Scientist: What surface of the target does this binder cover?

Colleague: The target is an AttH domain-containing protein from Gammaproteobacteria. The covered patch is largely loops, with some strand and helix, and it mixes hydrophobic side chains with polar and charged ones. The structures and binding outcomes here are all computed predictions, and none comes from an assay.

Scientist: The target sequence is: MITENDVYFHPPTSDHYTWAETNYFGFYVAEENIHVGAYVQAKPNLGAVLSSVTIFDGISNTPHEVLYSDCHMHLPMPEGNLDDFKLENGLAITCTKPVMDYHLRFDDKNGVSFDVKYKALMEPYDIHDPKMDPLADRIQDADVISNAAYAGHWDQSGHVTGTLNIRGKIYAVDCVSSMDHSWGLRDEKQLKNFCWMNANFENDTSIHCLYLVDPEQLDNYPTIVHGYVREGSEVFGLKSGSGKVHRNGYLHQFFDLEVEDVRGKVHNFTGTPMTSNPWLAWPLMFLTHSFCRWDKGGIKGWGEVQDLCKEDFNAKIK

The starting binder, a 64-residue minibinder, is: RIDDLDEDILDRILDEIYEDGDYNDFYEIEIDGETYYVLVREYDGYLALYIFYKKKVFEYEVEL

This is the structural model for those sequences.
């Protein structure tokens, strides 16, 4: 169960260099097809923090053709704790209500900045809590995902409001998006191929889940690891799911996804990427990031997909 | 980062990376009883090295 104390750095359970604690926040300006990802990966045993602030607005198979990328592999550990810190790249995160509400600021001192507030629409979704997640027992199975990378993890839907400044152009941010927070031993080369996604619909419904990607058929998401459906203030865990993705190389072209919640309700939805790019957010791996328009039974939504398909990582980086 | 790593240590780290030949990996390298963690990334025409030692980071670009 996630509590208010989980907003702080967790003591590493080993001195191994792969121990990491992460926060990710996404937000967007849908009418402009702009998506922002703000990512922090702290490695206290190395004394370093990886940070990525990336802004996507198009489709490209070249990592450096995104609208904006600020990616640092080794910023110093901040003086503060994970609830209130500032990094040397100008990213600052302050938790204003433990595990619920956050103030996210960025200023690269060169014309790109944002100042947004994240307000949780739900309690933290603890993937290890069997009262919330019907698949919680599977997380302890080493064959589902790296056995130590998710020592703790929560996902959450939230309302993000504020401003985004891109080289003098000011955008109003007002969207429903997602965050996550993870800690554990993160050996990136040992992670299975996965798809982390969220879809936030105009009827105050969110779907969030993590699919596995079939390593032999990258168009196939055969199963899920965890996830939820949020309907207003009510949250229902997912007990199964699958999907298909159409690709051009690693880039996403179309999603046809399905999940089933604990009520036995099946949710079928499709997604069209408005942006799709390689996202170099991890030291040894990149993900394919897409900002997507979703459709569920004629109801429009927005969200993102991040999937990892490791087989050609080095070819894409070069 | 303003401190440079001892040139002999750097050369020995590079020798191990070149011998192994995986230019996109995180290495654990022991030299004279000390452990160095080295993130290596290959770009077009060079290697970027991030060497972590005693909570310090040393950064190098090395032409291929």
């Amino acid at each position: 169960m996630i509590t208010e104390n989980d907003v702080y750095f967790h003591p590493p359970t080993s001195d191994h260099y792969t121990w990491a604690e992460t926060n990710y926040f996404g937000f967007y300006v849908a009418e402009e097809n702009i998506h922002v990802g703000a990512y922090v990966q702290a490695k206290p045993n190395l004394g370093a923090v990886l940070s990525s602030v990336t802004i996507f607005d198009g489709i490209s198979n070249t990592p450096h053709e995104v609208l904006y990328s600020d990616c640092h592999m080794h910023l110093p550990m901040p003086e503060g704790n994970l609830d209130d810190f500032k990094l040397e790249n100008g990213l600052a995160i302050t938790c204003t209500k433990p595990v619920m509400d956050y103030h996210l600021r960025f200023d690269d001192k060169n014309g790109v900045s944002f100042d947004v507030k994240y307000k949780a629409l739900m309690e933290p979704y603890d993937i290890h809590d069997p009262k919330m997640d019907p698949l919680a027992d599977r997380i302890q199975d080493a064959d589902v995902i790296s056995n130590a990378a998710y020592a703790g993890h929560w996902d959450q839907s939230g309302h993000v409001t504020g401003t985004l400044n891109i080289r003098g152009k000011i955008y109003a941010v007002d969207c429903v998006s997602s965050m996550d927070h993870s800690w554990g031993l993160r050996d990136e080369k040992q992670l299975k191929n996965f798809c982390w996604m969220n879809a936030n619909f105009e009827n105050d419904t969110s779907i969030h889940c993590l699919y596995l990607v079939d390593p032999e058929q990258l168009d196939n998401y055969p199963t899920i690891v965890h996830g939820y459906v949020r309907e207003g203030s009510e949250v229902f865990g997912l007990k199964s799911g699958s999907g298909k993705v159409h690709r051009n190389g690693y880039l996403h072209q179309f999603f046809d996804l399905e999940v089933e919640d604990v009520r036995g309700k099946v949710h079928n939805f499709t997604g069209t990427p408005m942006t799709s790019n390689p996202w170099l957010a991890w030291p040894l791996m990149f993900l394919t990031h897409s900002f997507c328009r979703w459709d569920k039974g004629g109801i429009k939504g927005w969200g993102e997909v991040q999937d990892l398909c490791k087989e050609d990582f080095n070819a894409k980086i070069k | 980062r303003i401190d440079d790593l001892d040139e002999d240590i750097l050369d020995r780290i590079l020798d191990e990376i070149y011998e192994d030949g995986d230019y996109n990996d995180f290495y654990e390298i022991e030299i004279d009883g000390e452990t160095y963690y080295v993130l290596v990334r290959e770009y077009d025409g060079y290697l970027a090295l991030y060497i972590f030692y005693k909570k310090k980071v040393f950064e190098y670009e090395v032409e291929l």

Each round makes a swap or swaps in the best design so far, the parent sequence. Does L39Q weaken binding?

Colleague: Yes, it is predicted to weaken it greatly. The binder's L39, on its second strand, rests against the target's P283 and L284. With glutamine, no reliable bound arrangement emerges, probably because a polar amide is a poor partner for those nonpolar side chains. Leucine stays.

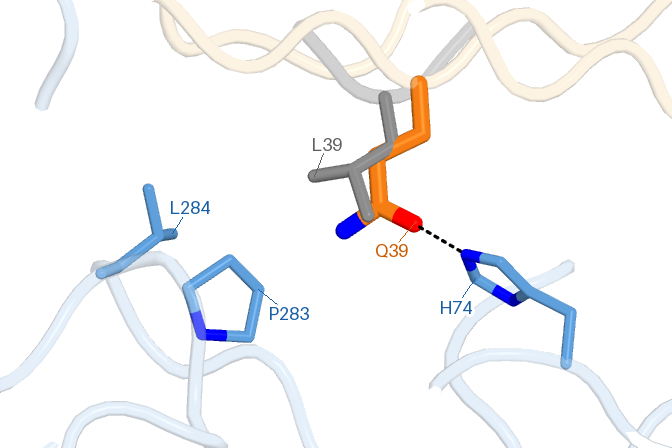
L39Q near the target's H74, P283 and L284, with the old side chain in gray, the new one in orange and target residues in blue, as in every close-up. In every panel, a dashed line is a polar contact in that particular model; only those that persist from model to model count as bonds in the text.

Scientist: What's the binding verdict on N24V?

Colleague: Indifferent: no real change is predicted. In a binder loop, N24 hydrogen-bonds to the target's N314 and the backbone of L284. Valine gives up those bonds but leans on L284 and keeps the backbone bond to the target's K189, while the binder's R41 settles against the target's M73. The gains may offset the losses, and the parent sequence keeps N24.

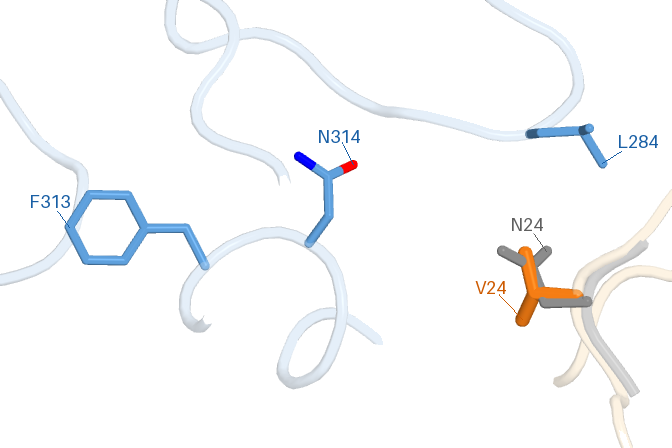
N24V with the target's L284, F313 and N314.

Scientist: Can you tell me whether L39F damages the interface?

Colleague: Yes, predicted binding suffers. Leucine's contact with the target's P283 and L284 gives way to an uncertain placement of the binder. Phenylalanine is hydrophobic too, so I infer that shape matters here as well as greasiness. The swap is dropped.

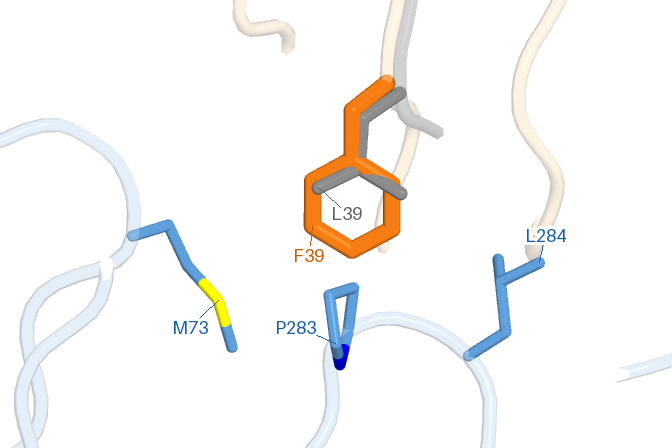
L39F with the target's M73, P283 and L284.

Scientist: If we swap in L39Y, does the binder hold onto the target any differently?

Colleague: Yes, it is expected to lose hold. Again the complex cannot be placed with confidence. A broad, rigid ring may not fit where leucine meets the target's P283 and L284, so L39 remains.

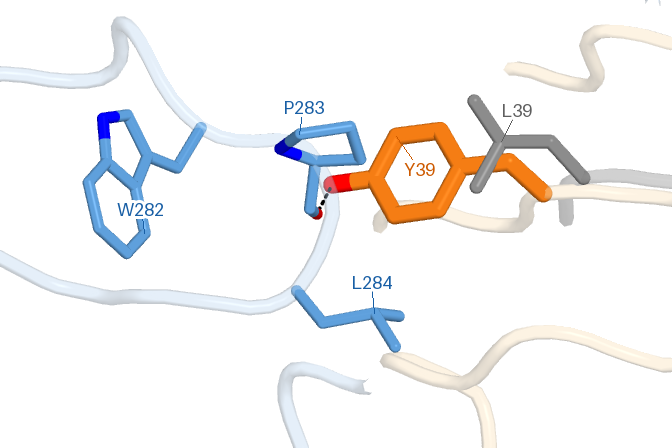
L39Y with the target's W282, P283 and L284.

Scientist: Does E42M weaken binding?

Colleague: No, modelled binding looks unaffected. E42, on the binder's second strand, forms a salt bridge with the target's K318, whereas methionine finds no lasting partner. That bridge seems to add little, as is common for charge pairs exposed to water. With nothing gained, E42 stays.

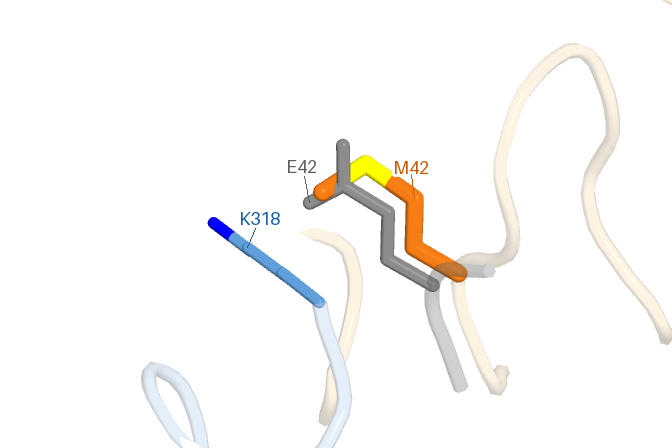
E42M with the target's K318.

Scientist: What's the verdict on F26H?

Colleague: Unfavorable: weaker predicted binding. F26, on the binder's first strand, lies against the target's Y17 and L46, and with histidine the binding mode becomes uncertain. The smaller, more polar ring probably covers that hydrophobic spot less well. F26 is kept.

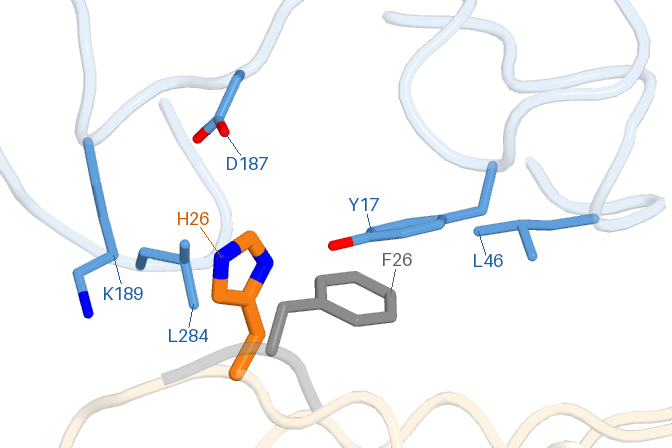
F26H with the target's Y17, L46, D187, K189 and L284.

Scientist: Would R41H together with E59Y damage the interface?

Colleague: No, the pair is predicted to benefit binding. On the binder's second strand, R41 only grazes the target's M73, L280 and P283, while histidine sits against M73 and hydrogen-bonds to the backbone of P283. On the fourth strand, E59 has a hydrogen bond to the target's H74, which tyrosine merely brushes.

Elsewhere, the binder's K55 reaches the target's L46 but loses its bond to the P44 backbone. The binder's F52 leaves H74, and its N24 loses the bond to K189. The histidine's new contacts are a plausible source of the gain, but the swaps come together, so neither can take the credit. Both enter the parent sequence.

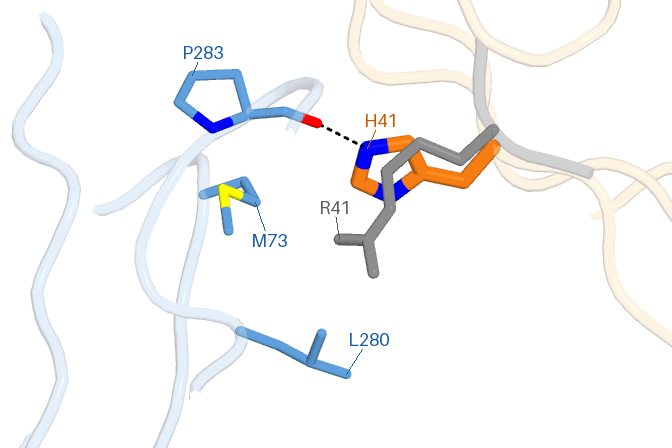
R41H with the target's M73, L280 and P283.

Scientist: With Y59T, does the binder hold on any differently?

Colleague: Yes, its predicted hold is weaker. Threonine actually touches the target's H74 more than tyrosine does, but the binder shifts, taking its N24 off the target's F313 and its K55 off L46. A closer local contact may not pay for disturbing the wider fit. Y59 stays.

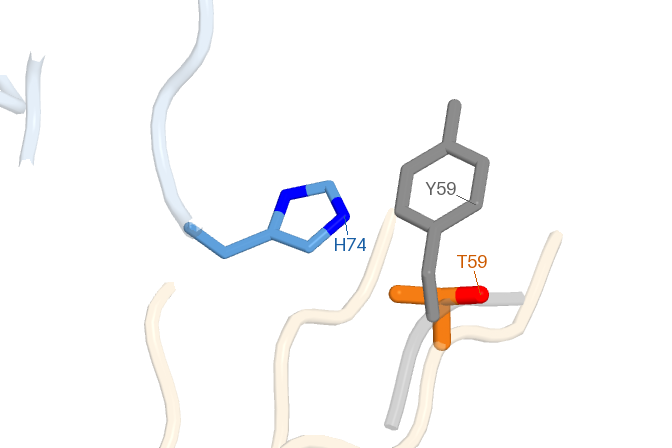
Y59T with the target's H74.

Scientist: Does K56Y weaken binding?

Colleague: Yes, and the predicted loss is large. K56, on the binder's fourth strand, has only a glancing contact with the target's L46, yet tyrosine leaves no dependable bound structure. So faint a contact doesn't explain the result. The swap is discarded.

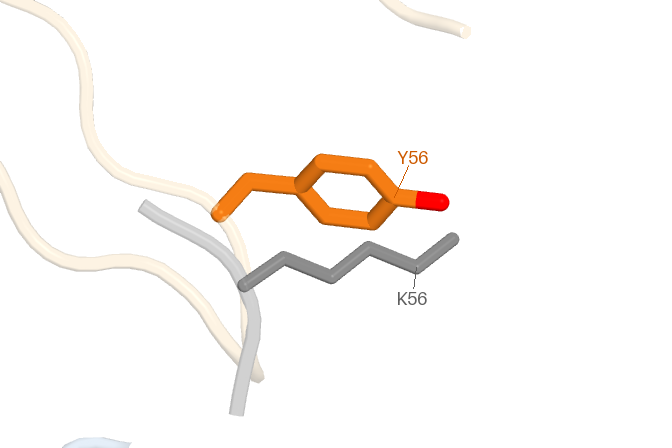
K56Y, with no target residue close enough to be drawn.

Scientist: What's the verdict on Y27L?

Colleague: Unfavorable: binding is computed to be weaker. Neither side chain at this spot on the binder's first strand keeps a contact with the target, so the interface offers no explanation. Tyrosine might support the binder's own fold, and it stays.

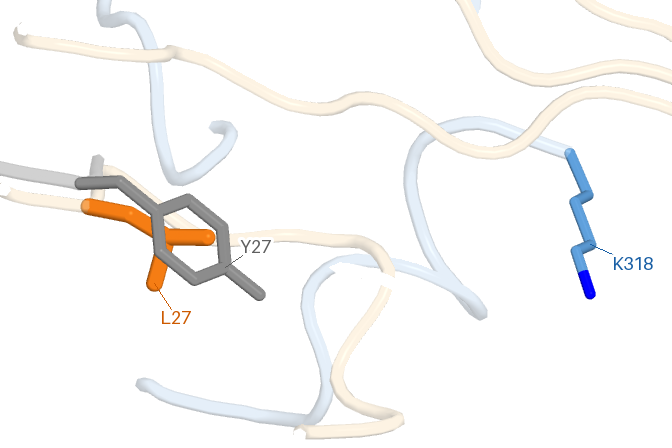
Y27L with the target's K318.

Scientist: Can you tell me whether F52Y damages the interface?

Colleague: No, the prediction is that it benefits binding. F52, on the binder's third strand, lies against the target's L46 and A48. Tyrosine keeps those contacts and adds a hydrogen bond to the backbone of M73, so its hydroxyl probably supplies a polar anchor without sacrificing the ring's fit.

The binder's N24 also trades contact with the target's F313 for a bond to D312, and its K55 leaves L46 and regains the bond to the P44 backbone. Y52 joins the parent sequence.

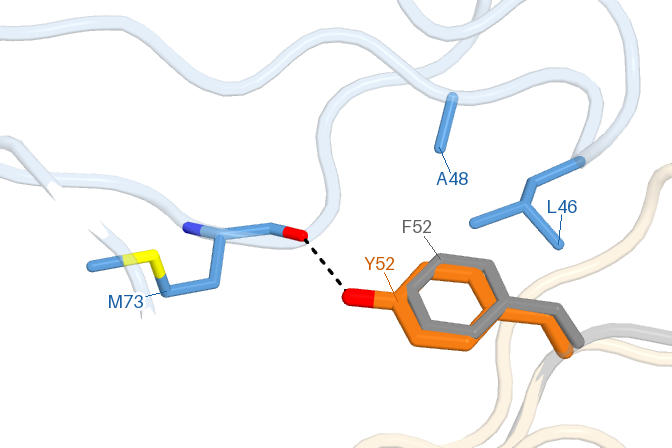
F52Y with the target's L46, A48 and M73.

Scientist: If we swap in H41I, does the hold change?

Colleague: Yes, the modelled hold is far weaker. In this parent sequence, H41 touches the target's M73 and F313 and hydrogen-bonds to the P283 backbone. Isoleucine cannot make that bond and only skims P283. The binder's L39 gains contact with L284, but its Y23 loses a backbone bond to the target's N314, and its N24 loses bonds to L284 and D312. The site appears to suit a compact ring that can donate a hydrogen bond, so H41 remains.

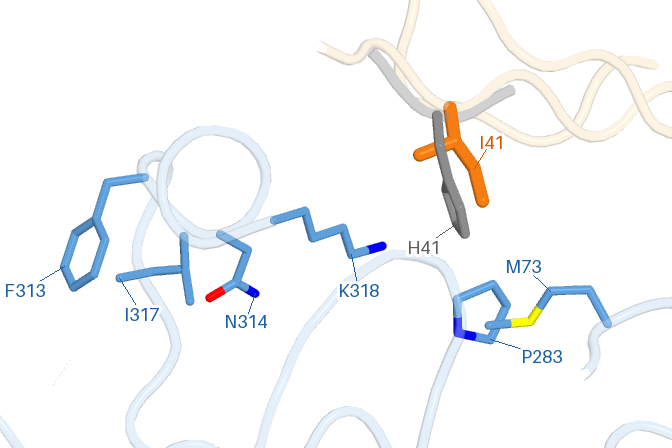
H41I with the target's M73, P283, F313, N314, I317 and K318.

Scientist: Does V57A weaken binding?

Colleague: No, it is predicted to strengthen it. On the binder's fourth strand, valine and alanine both touch the target's H74. With alanine, the binder's Y59 also rests on H74 and its L39 meets L284, perhaps because the smaller side chain lets the sheet settle closer.

The same Y23 and N24 hydrogen bonds disappear as with H41I, which suggests they aren't what decides either outcome. A57 is carried forward.

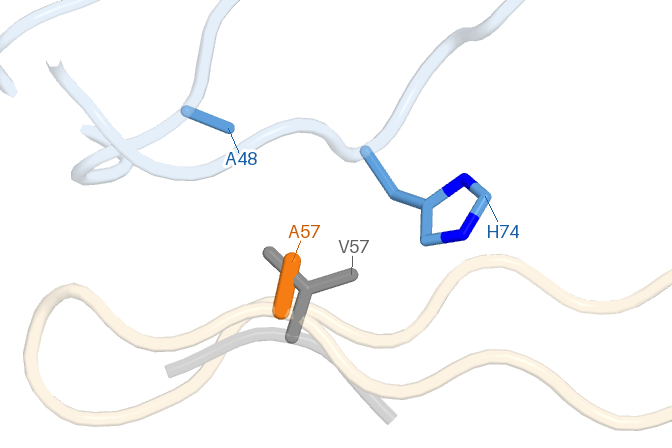
V57A with the target's A48 and H74.

Scientist: What's the verdict on L39Y in this parent sequence?

Colleague: Unfavorable: much weaker predicted binding. This time tyrosine does get placed, touching the target's M73, P283 and L284 just as leucine does, and the binder's H41 gains contact with L284. Those contacts don't account for the loss, though a strained fit would agree with the earlier aromatic swaps here. Leucine stays.

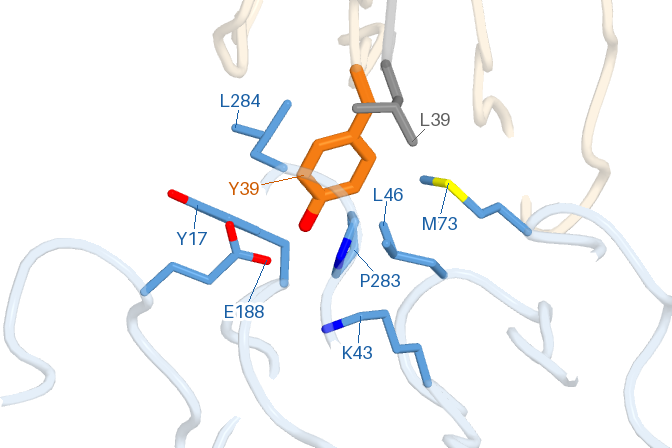
L39Y with the target's Y17, K43, L46, M73, E188, P283 and L284.

Scientist: Would K56E damage the interface?

Colleague: No, binding is expected to hold about the same. Glutamate, like lysine, hardly reaches the target's L46. Charge seems unimportant here, so the trouble with tyrosine may lie in its bulky ring. K56 is retained.

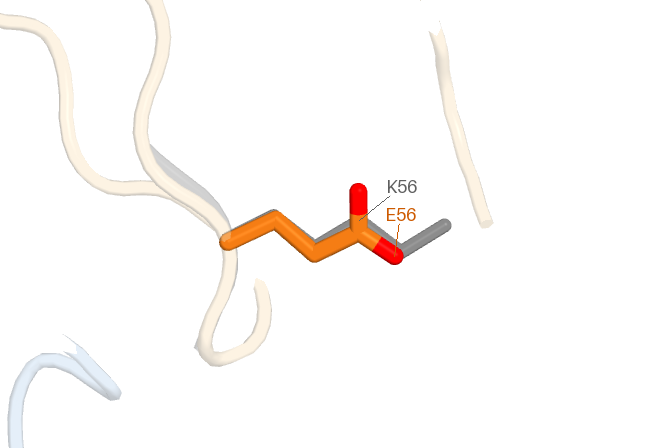
K56E, with no target residue close enough to be drawn.

Scientist: Which design comes out best overall?

Colleague: The one carrying R41H, F52Y, V57A and E59Y. Its predicted binding is far better than the starting binder's, and its interface is modelled with confidence.

Its sequence is: RIDDLDEDILDRILDEIYEDGDYNDFYEIEIDGETYYVLVHEYDGYLALYIYYKKKAFYYEVEL

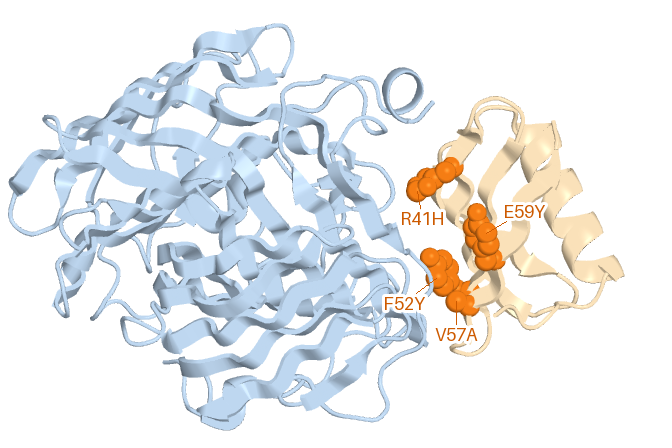
The whole final complex, with the target in pale blue, the binder in pale orange and the side chains that differ from the start as orange spheres.

Scientist: So what does this target want from a binder?

Colleague: The predictions favor a closely fitted, largely hydrophobic sheet with well-placed hydrogen bonds to the target's backbone. That means leucine at binder position 39 against the target's M73, P283 and L284, and phenylalanine at 26 against Y17. They favor histidine at 41 and tyrosine at 52, rings that make close contact while bonding to the backbones of P283 and M73 respectively. Around the target's H74, they prefer a small alanine at 57 and tyrosine over threonine at 59. The binder's Y37 and Y50 also line the interface, though no swap tests them.

The side-chain bonds of the binder's N24, the salt bridge at 42 and the charge at 56 look negotiable. The predictions argue against glutamine or aromatic rings at 39, histidine at 26 and isoleucine at 41. They also warn against tyrosine at 56 and leucine at 27, even though those positions have little or no contact with the target.